# Shaping a minibinder against an IPExxxVDY family protein

Our target is an IPExxxVDY family protein, or possibly one domain of it: MTNQRKIELHLGNPENGWLPVTLKATDFELEFNASIIPESPTDKLCKSLILALNGNDTEICWNLEPEYYFFELKQSKKDIYLTISNSGGETNKRNPIYELTGDFESVILPMYRALKKFNTLEFNKKDWVKLNQLKLNKLANLVKEIKSL

We start from this 93-residue minibinder: MRRLRREVDRLRAEFERLYRRVRAEAARSRREYREYVEEIYRNARRIYEKLSREIGGDYSPEEKERYYELLILYFRRQIRMLRELLREIRRAR

Predicted complex (target, then binder):
């Protein structure tokens, strides 16, 4: 039986400081537009994946103005726990809406591949900020190391 | 820098005036509209305070200019959102 716990993340073409985001899992789908404000979530995702691959708990915050989605990543040994939650403007009052237990292959790698694909997109500076290439390269090296194990 | 700061102040003042108008209309409307208006305002205060702290920090003039540009973009969006909400509240009467 094929394991269907692998997520799919898609980062669309940004426009006027809005990024289309789609996350799919076996029994769950979330689609939204994320703001570049106050910090680019594409750079934040890259930083968070670096932290996760170094064994740290981390999260990605997506601002919908005024609402939020959070992708929280927690780890225990080889398990990676993804929690998706939302909030209004009061970001410490979160409501979990989806939980998934996976691993590097089913959670981290799909998010990394979404960033890699996003990096190939062409868009105007007025619409979005390009990914930090030094951070993206650091992430790519960490992914390569883990895959070689 | 001074020109961008004045634009932020202008947009913020416009946002505050529009918020008061929309809040007054929402007070006579559905609970969902009242709560949403307050969420917009609370989030705007938090974002303004966060970016204002960054502007006040030890950053280059170019970095501070970027934070001002983000505030301008943000308030223009909030003003547009409040205008649309006001129209929606009035249509729902």
């Amino acid at each position: 039986m094929t394991n269907q716990r692998k997520i799919e993340l898609h980062l669309g073409n940004p426009e006027n400081g809005w990024l289309p985001v789609t996350l799919k899992a076996t029994d769950f789908e979330l689609e939204f537009n994320a703001s570049i404000i106050p910090e680019s979530p594409t750079d934040k995702l890259c930083k968070s994946l670096i932290l996760a691959l170094n064994g740290n708990d981390t999260e990605i915050c997506w601002n919908l103005e005024p609402e939020y989605y959070f992708f929280e990543l927690k780890q225990s040994k080889k398990d990676i726990y993804l929690t998706i939650s939302n909030s209004g403007g009061e970001t410490n009052k979160r409501n979990p809406i989806y939980e998934l237990t996976g691993d590097f292959e089913s959670v981290i790698l799909p998010m990394y591949r979404a960033l890699k694909k996003f990096n190939t997109l062409e868009f105007n500076k007025k619409d979005w900020v390009k990914l930090n290439q030094l951070k993206l390269n650091k992430l790519a090296n960490l992914v390569k190391e883990i895959k070689s194990l | 820098m001074r020109r961008l700061r004045r634009e932020v102040d202008r947009l913020r003042a416009e946002f505050e005036r529009l918020y008061r108008r929309v809040r007054a209309e929402a007070a006579r409307s559905r609970r969902e509209y009242r709560e949403y208006v307050e969420e917009i305002y609370r989030n705007a205060r938090r974002i303004y305070e966060k970016l204002s702290r960054e502007i006040g920090g030890d950053y280059s003039p170019e970095e501070k200019e970027r934070y001002y540009e983000l505030l301008i973009l943000y308030f223009r969006r909030q003003i547009r959102m409040l205008r649309e909400l006001l129209r929606e509240i009035r249509r729902a009467r």

The target site consists mostly of loops: Ile36 to Glu39, Glu65 to Glu67, Gly88 to Thr91, and Val129. Strands contribute Trp18, Ser35, Asn63 and Tyr68. Every structure and outcome we discuss is predicted by computation, and none is measured.

Each candidate makes replacements in the baseline, our best binder so far.

## 1. Position 42

With alanine in place of Arg42, the candidate far outperforms the starting design in silico. The start has no reliably predicted binding arrangement, whereas Ala42, on helix 2, now rests against the target's Gly89 and Glu90. A small side chain plausibly lets the helix approach a loop that arginine would crowd. This becomes our baseline.

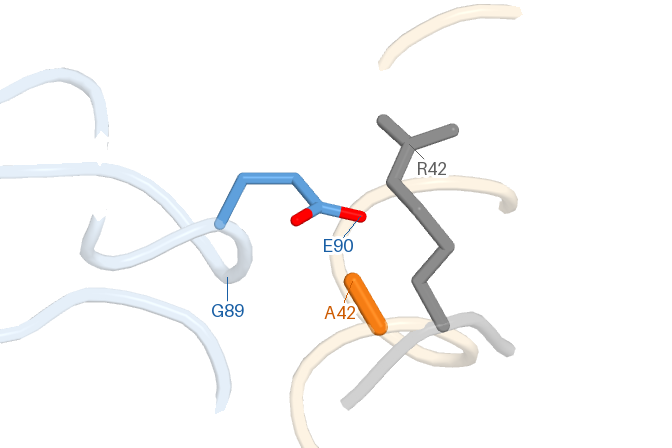
Alanine (orange) in place of Arg42 (gray), with target Gly89 and Glu90 (blue). Dashes in these pictures mark polar contacts in a single prediction; only those that persist from model to model count as bonds in the text.

## 2. Position 39

Isoleucine in place of Glu39, also on helix 2, underperforms the baseline in silico. The glutamate touches target Pro66 and Gly88 and hydrogen-bonds to the backbone of target Gly89. Isoleucine touches Pro66 and Gly89 without that bond. Although binder Asn43 picks up a bond there, binder Ile40 and Ala42 lose their contacts. Perhaps a branched side chain unsettles the close fit.

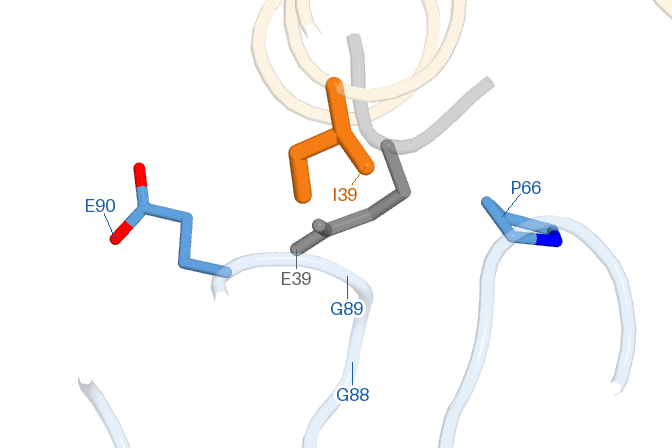
Isoleucine in place of Glu39, with target Pro66 and Gly88 to Glu90.

## 3. Positions 43, 47 and 77

Next come glycine in place of Asn43, asparagine in place of Ile47 and lysine in place of Arg77. In silico, the candidate underperforms badly, and no dependable pose emerges.

In the baseline, Asn43 hydrogen-bonds to the target's Asn63, Tyr68 and Pro66 backbone, while Ile47 lies against target Pro38. From helix 3, Arg77 leans on target Trp18, forms a salt bridge with target Glu65, and hydrogen-bonds to target Ser35 and nearby backbone. We cannot say which loss matters most.

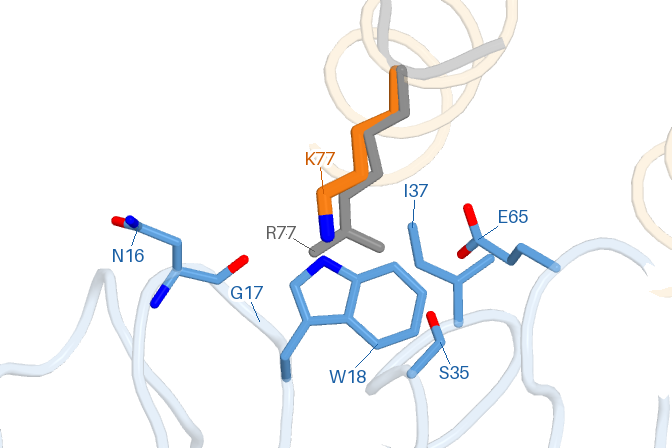
Lysine in place of Arg77, overlaid on the earlier pose, with target Trp18, Ser35 and Glu65.

## 4. Positions 39, 46 and 47

Alanine in place of Glu39, histidine in place of Arg46 and valine in place of Ile47 together outperform the baseline in silico. All sit on helix 2, and all are carried forward.

Ala39 keeps only the contact with target Pro66. His46 lies against target Tyr68 and Thr91, without arginine's hydrogen bond, and Val47 reaches target Ile37 as well as Pro38. Binder Lys50 and Leu70 now meet target Glu39 and Ile37, respectively, though Arg77 loses its bond to the target's Asn16 backbone. Shorter side chains may let the binder settle closer, but the credit belongs to the set.

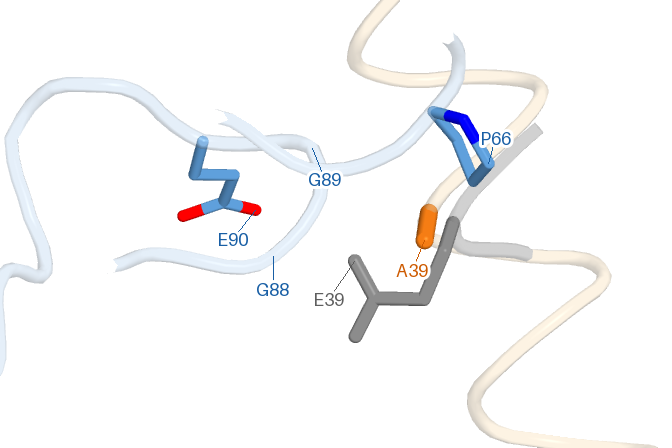
Alanine in place of Glu39, with target Pro66 and Gly88 to Glu90.

## 5. Position 73

On helix 3, tyrosine in place of Leu73 underperforms in silico. Both side chains touch target Ile37, and tyrosine adds a hydrogen bond to the target's Asn16 backbone. The contacts leave the decline unexplained, and we keep leucine.

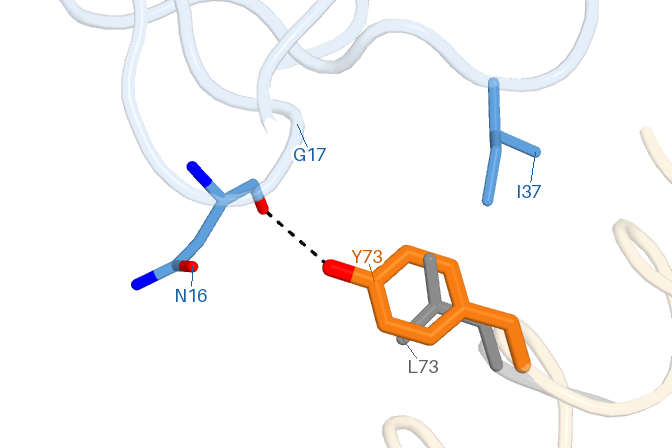
Tyrosine in place of Leu73, with target Asn16, Gly17 and Ile37.

## 6. Positions 50, 59 and 66

Now take isoleucine in place of Lys50, histidine in place of Tyr59 and tyrosine in place of Arg66. This candidate outperforms in silico and becomes the baseline.

On helix 2, Ile50 meets target Pro38 and Glu39, as lysine does. Binder position 59, in a loop, makes no lasting contact either way. Tyr66, on helix 3, grazes target Ile36, like arginine, and also Val129. Binder Asn43 stops packing against target Tyr68 but keeps the hydrogen bond. Isoleucine may suit the nonpolar proline ring, though the contacts offer no clear cause.

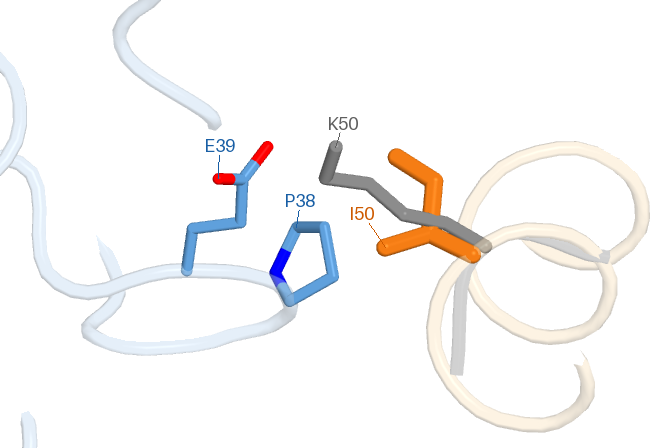
Isoleucine in place of Lys50, with target Pro38 and Glu39.

## 7. Position 39

Valine in place of Ala39 underperforms the baseline in silico. It keeps alanine's contact with target Pro66 and adds Gly88. Recall the isoleucine here: both branch next to the backbone, a shape that may fit poorly against these loops and is less favorable in a helix. Alanine stays.

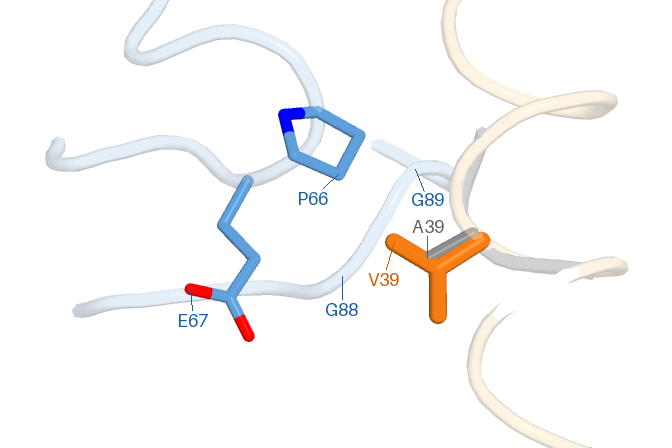
Valine in place of Ala39, with target Pro66, Glu67, Gly88 and Gly89.

## 8. Positions 40, 43 and 46

With leucine in place of Ile40, lysine in place of Asn43 and glutamine in place of His46, the candidate underperforms in silico by a wide margin. It cannot be placed reliably on the target. The original helix 2 residues cover target Pro66, Asn63, Tyr68 and Thr91. Lysine is one suspect, since it is longer than asparagine and its side chain cannot accept hydrogen bonds.

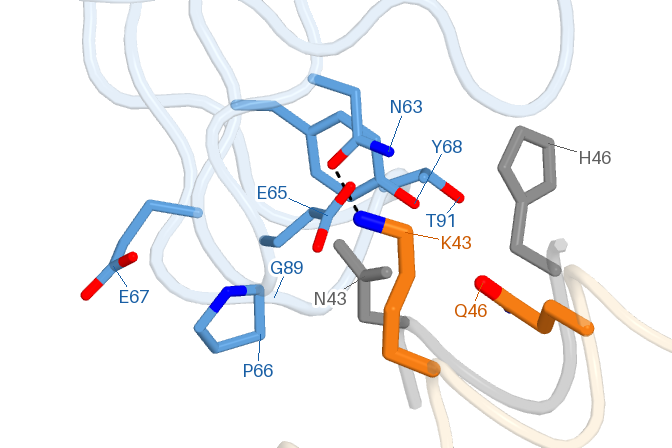
Lysine in place of Asn43 and glutamine in place of His46, with target Asn63, Pro66, Tyr68 and Thr91.

## 9. Positions 43, 51 and 66

Threonine in place of Asn43, methionine in place of Leu51 and phenylalanine in place of Tyr66 greatly underperform in silico. Thr43 keeps the bond to the target's Pro66 backbone but loses those to Asn63 and Tyr68. Met51, on helix 2, preserves leucine's contact with target Pro38, Phe66 settles against target Val129, and binder His46 leaves target Thr91. The missing hydrogen bonds are a likely cause, though not isolated.

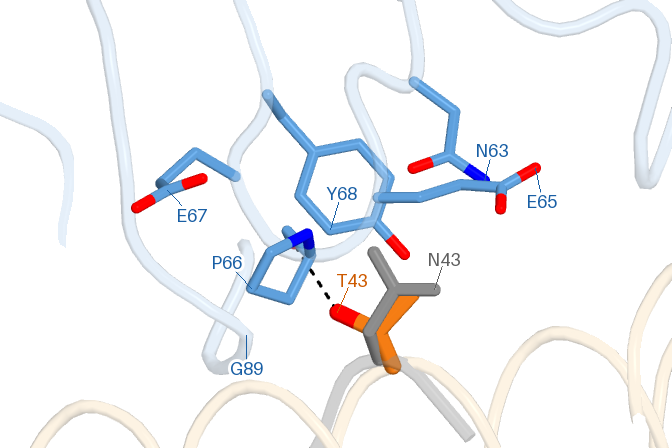
Threonine in place of Asn43, with target Asn63, Pro66 and Tyr68.

## 10. Positions 39, 51 and 66

Here we have valine in place of Ala39, isoleucine in place of Leu51 and tryptophan in place of Tyr66. The combination underperforms heavily in silico. Val39 again adds target Gly88, Ile51 still meets target Pro38, Trp66 only skims the surface, and binder Met81 gains target Pro66. Valine alone already hurts, but these contacts do not explain the larger drop.

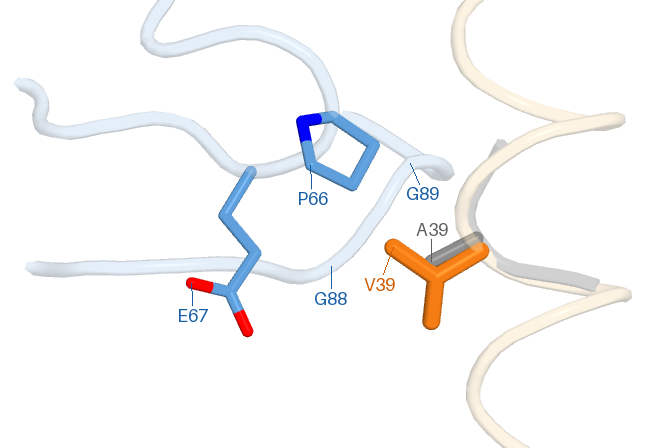
Valine in place of Ala39, beside target Pro66, Glu67, Gly88 and Gly89.

## 11. Positions 46, 50 and 77

Given leucine in place of His46, lysine in place of Ile50 and asparagine in place of Arg77, the binder far underperforms the baseline in silico. It shifts on the target: Leu46 leaves target Tyr68 and Thr91, and Asn77 merely brushes target Pro38 and Glu39. Lys50 takes over the salt bridge to target Glu65. Short, neutral asparagine cannot supply arginine's charge, which may contribute to the move.

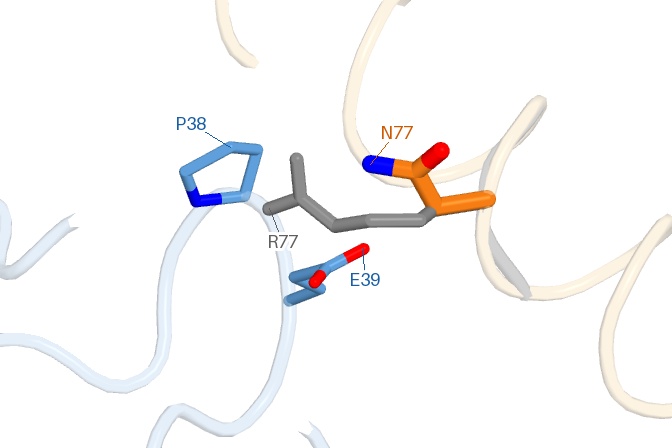
Asparagine in place of Arg77, with the old binder overlaid on the new pose beside target Pro38 and Glu39.

## 12. Positions 43, 54 and 74

Arginine in place of Asn43, arginine in place of Glu54 and isoleucine in place of Tyr74 underperform severely in silico. No convincing pose remains. Binder Glu54, on helix 2, has no stable contact to lose, so suspicion falls on losing Asn43's hydrogen bonds and the Tyr74 ring, which reaches from helix 3 to target Ile37 and Glu65.

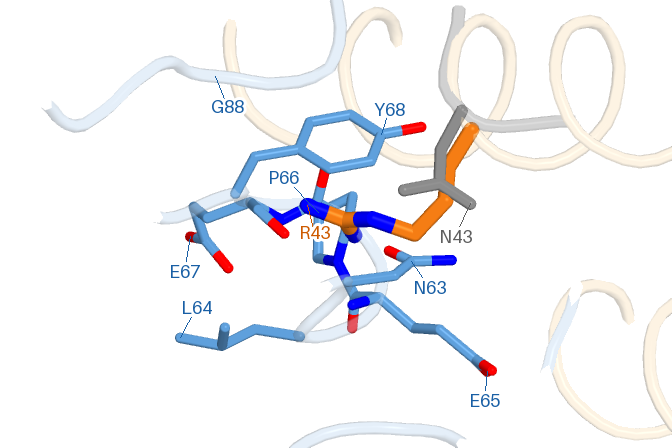
Arginine in place of Asn43, overlaid on the earlier pose, with target Asn63, Pro66 and Tyr68.

## 13. Positions 39, 43 and 66

Consider histidine in place of Ala39, tyrosine in place of Asn43 and histidine in place of Tyr66. In silico, this candidate greatly underperforms. It docks differently, with His39 on target Lys130, Tyr43 against target Gly17, Ile36 and Lys126 to Trp128, and His66 without a steady partner. The rings at 39 and 43 may be too large for the original seat beside target Pro66.

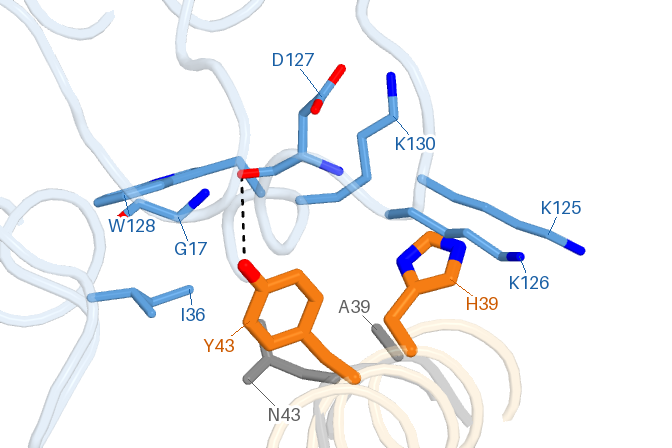
Tyrosine in place of Asn43 and histidine in place of Ala39, with the old binder overlaid on the new pose near target Lys126, Asp127, Trp128 and Lys130.

## 14. Position 47

Phenylalanine in place of Val47 underperforms sharply in silico. The ring keeps valine's partners, target Ile37 and Pro38, and reaches Glu65, but the binder shifts. Helix 3 gains contacts while binder Tyr36, Ala39 and Ile40 all leave target Pro66. The ring probably acts as a wedge.

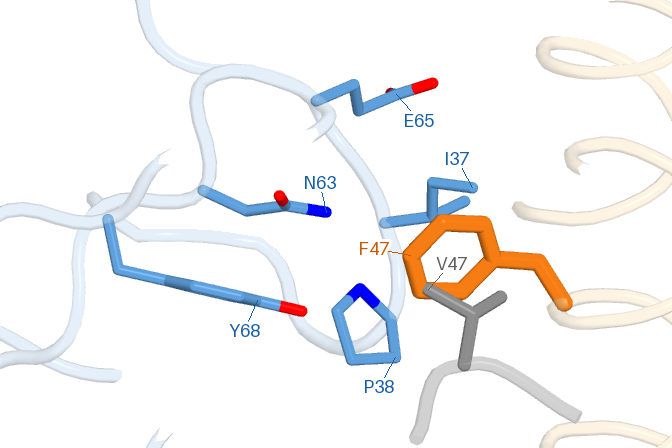
Phenylalanine in place of Val47, with target Ile37, Pro38 and Glu65.

## 15. Positions 36, 73 and 77

With glutamate in place of Tyr36, methionine in place of Leu73 and valine in place of Arg77, the candidate far underperforms in silico. Its placement becomes uncertain. In the baseline, Tyr36 on helix 2 covers target Pro66, Leu73 meets target Ile37, and Arg77 engages target Trp18 and Glu65. Losing both an aromatic contact and the salt bridge could explain the result.

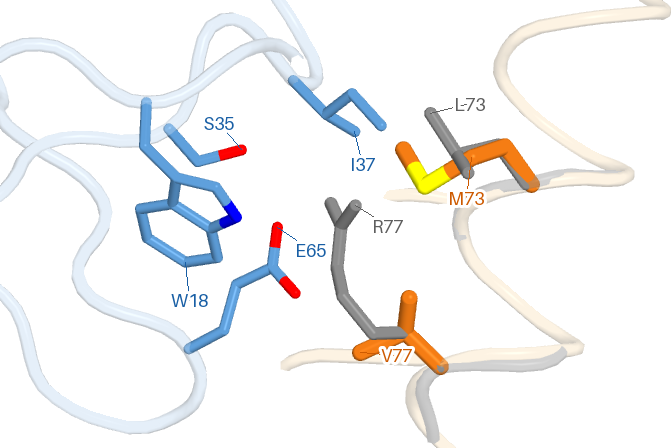
Valine in place of Arg77 and methionine in place of Leu73, overlaid on the earlier pose, with target Trp18, Ile37 and Glu65.

## What this target wants

The best design is candidate 6, which also carries the replacements from candidates 1 and 4: MRRLRREVDRLRAEFERLYRRVRAEAARSRREYREYVEAIYANARHVYEILSREIGGDHSPEEKEYYYELLILYFRRQIRMLRELLREIRRAR

It far outperforms the start in silico, and its interface is predicted with confidence.

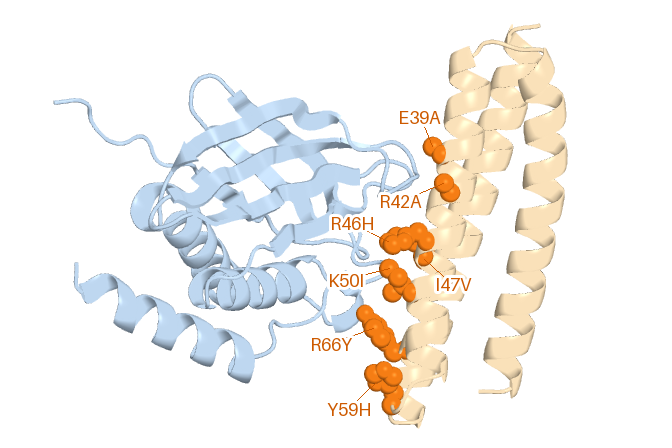
The final complex, with the target pale blue, the binder pale orange and side chains that differ from the start as orange spheres.

On binder helix 2, the predictions favor alanine at 42 and 39, close against the target's loops, with Tyr36 and Ile40 covering target Pro66. They favor asparagine at 43, bonding to the target's Asn63, Tyr68 and Pro66 backbone, and accommodate histidine at 46. Aliphatic side chains at 47, 50 and 51 surround target Pro38.

On helix 3, the favored design sets Leu70, Leu73 and Tyr74 against target Ile37. Target Glu65 receives a salt bridge from Arg77, a hydrogen bond from Gln78 and packing from Met81. Every candidate replacing binder Asn43 or Arg77 fares far worse, though always with other replacements alongside.

The predictions disfavor valine or isoleucine at 39, arginine at 42, phenylalanine at 47 and tyrosine at 73. Overall, they favor compact side chains where helix 2 meets the loops, with the asparagine's hydrogen bonds and the arginine's salt bridge preserved.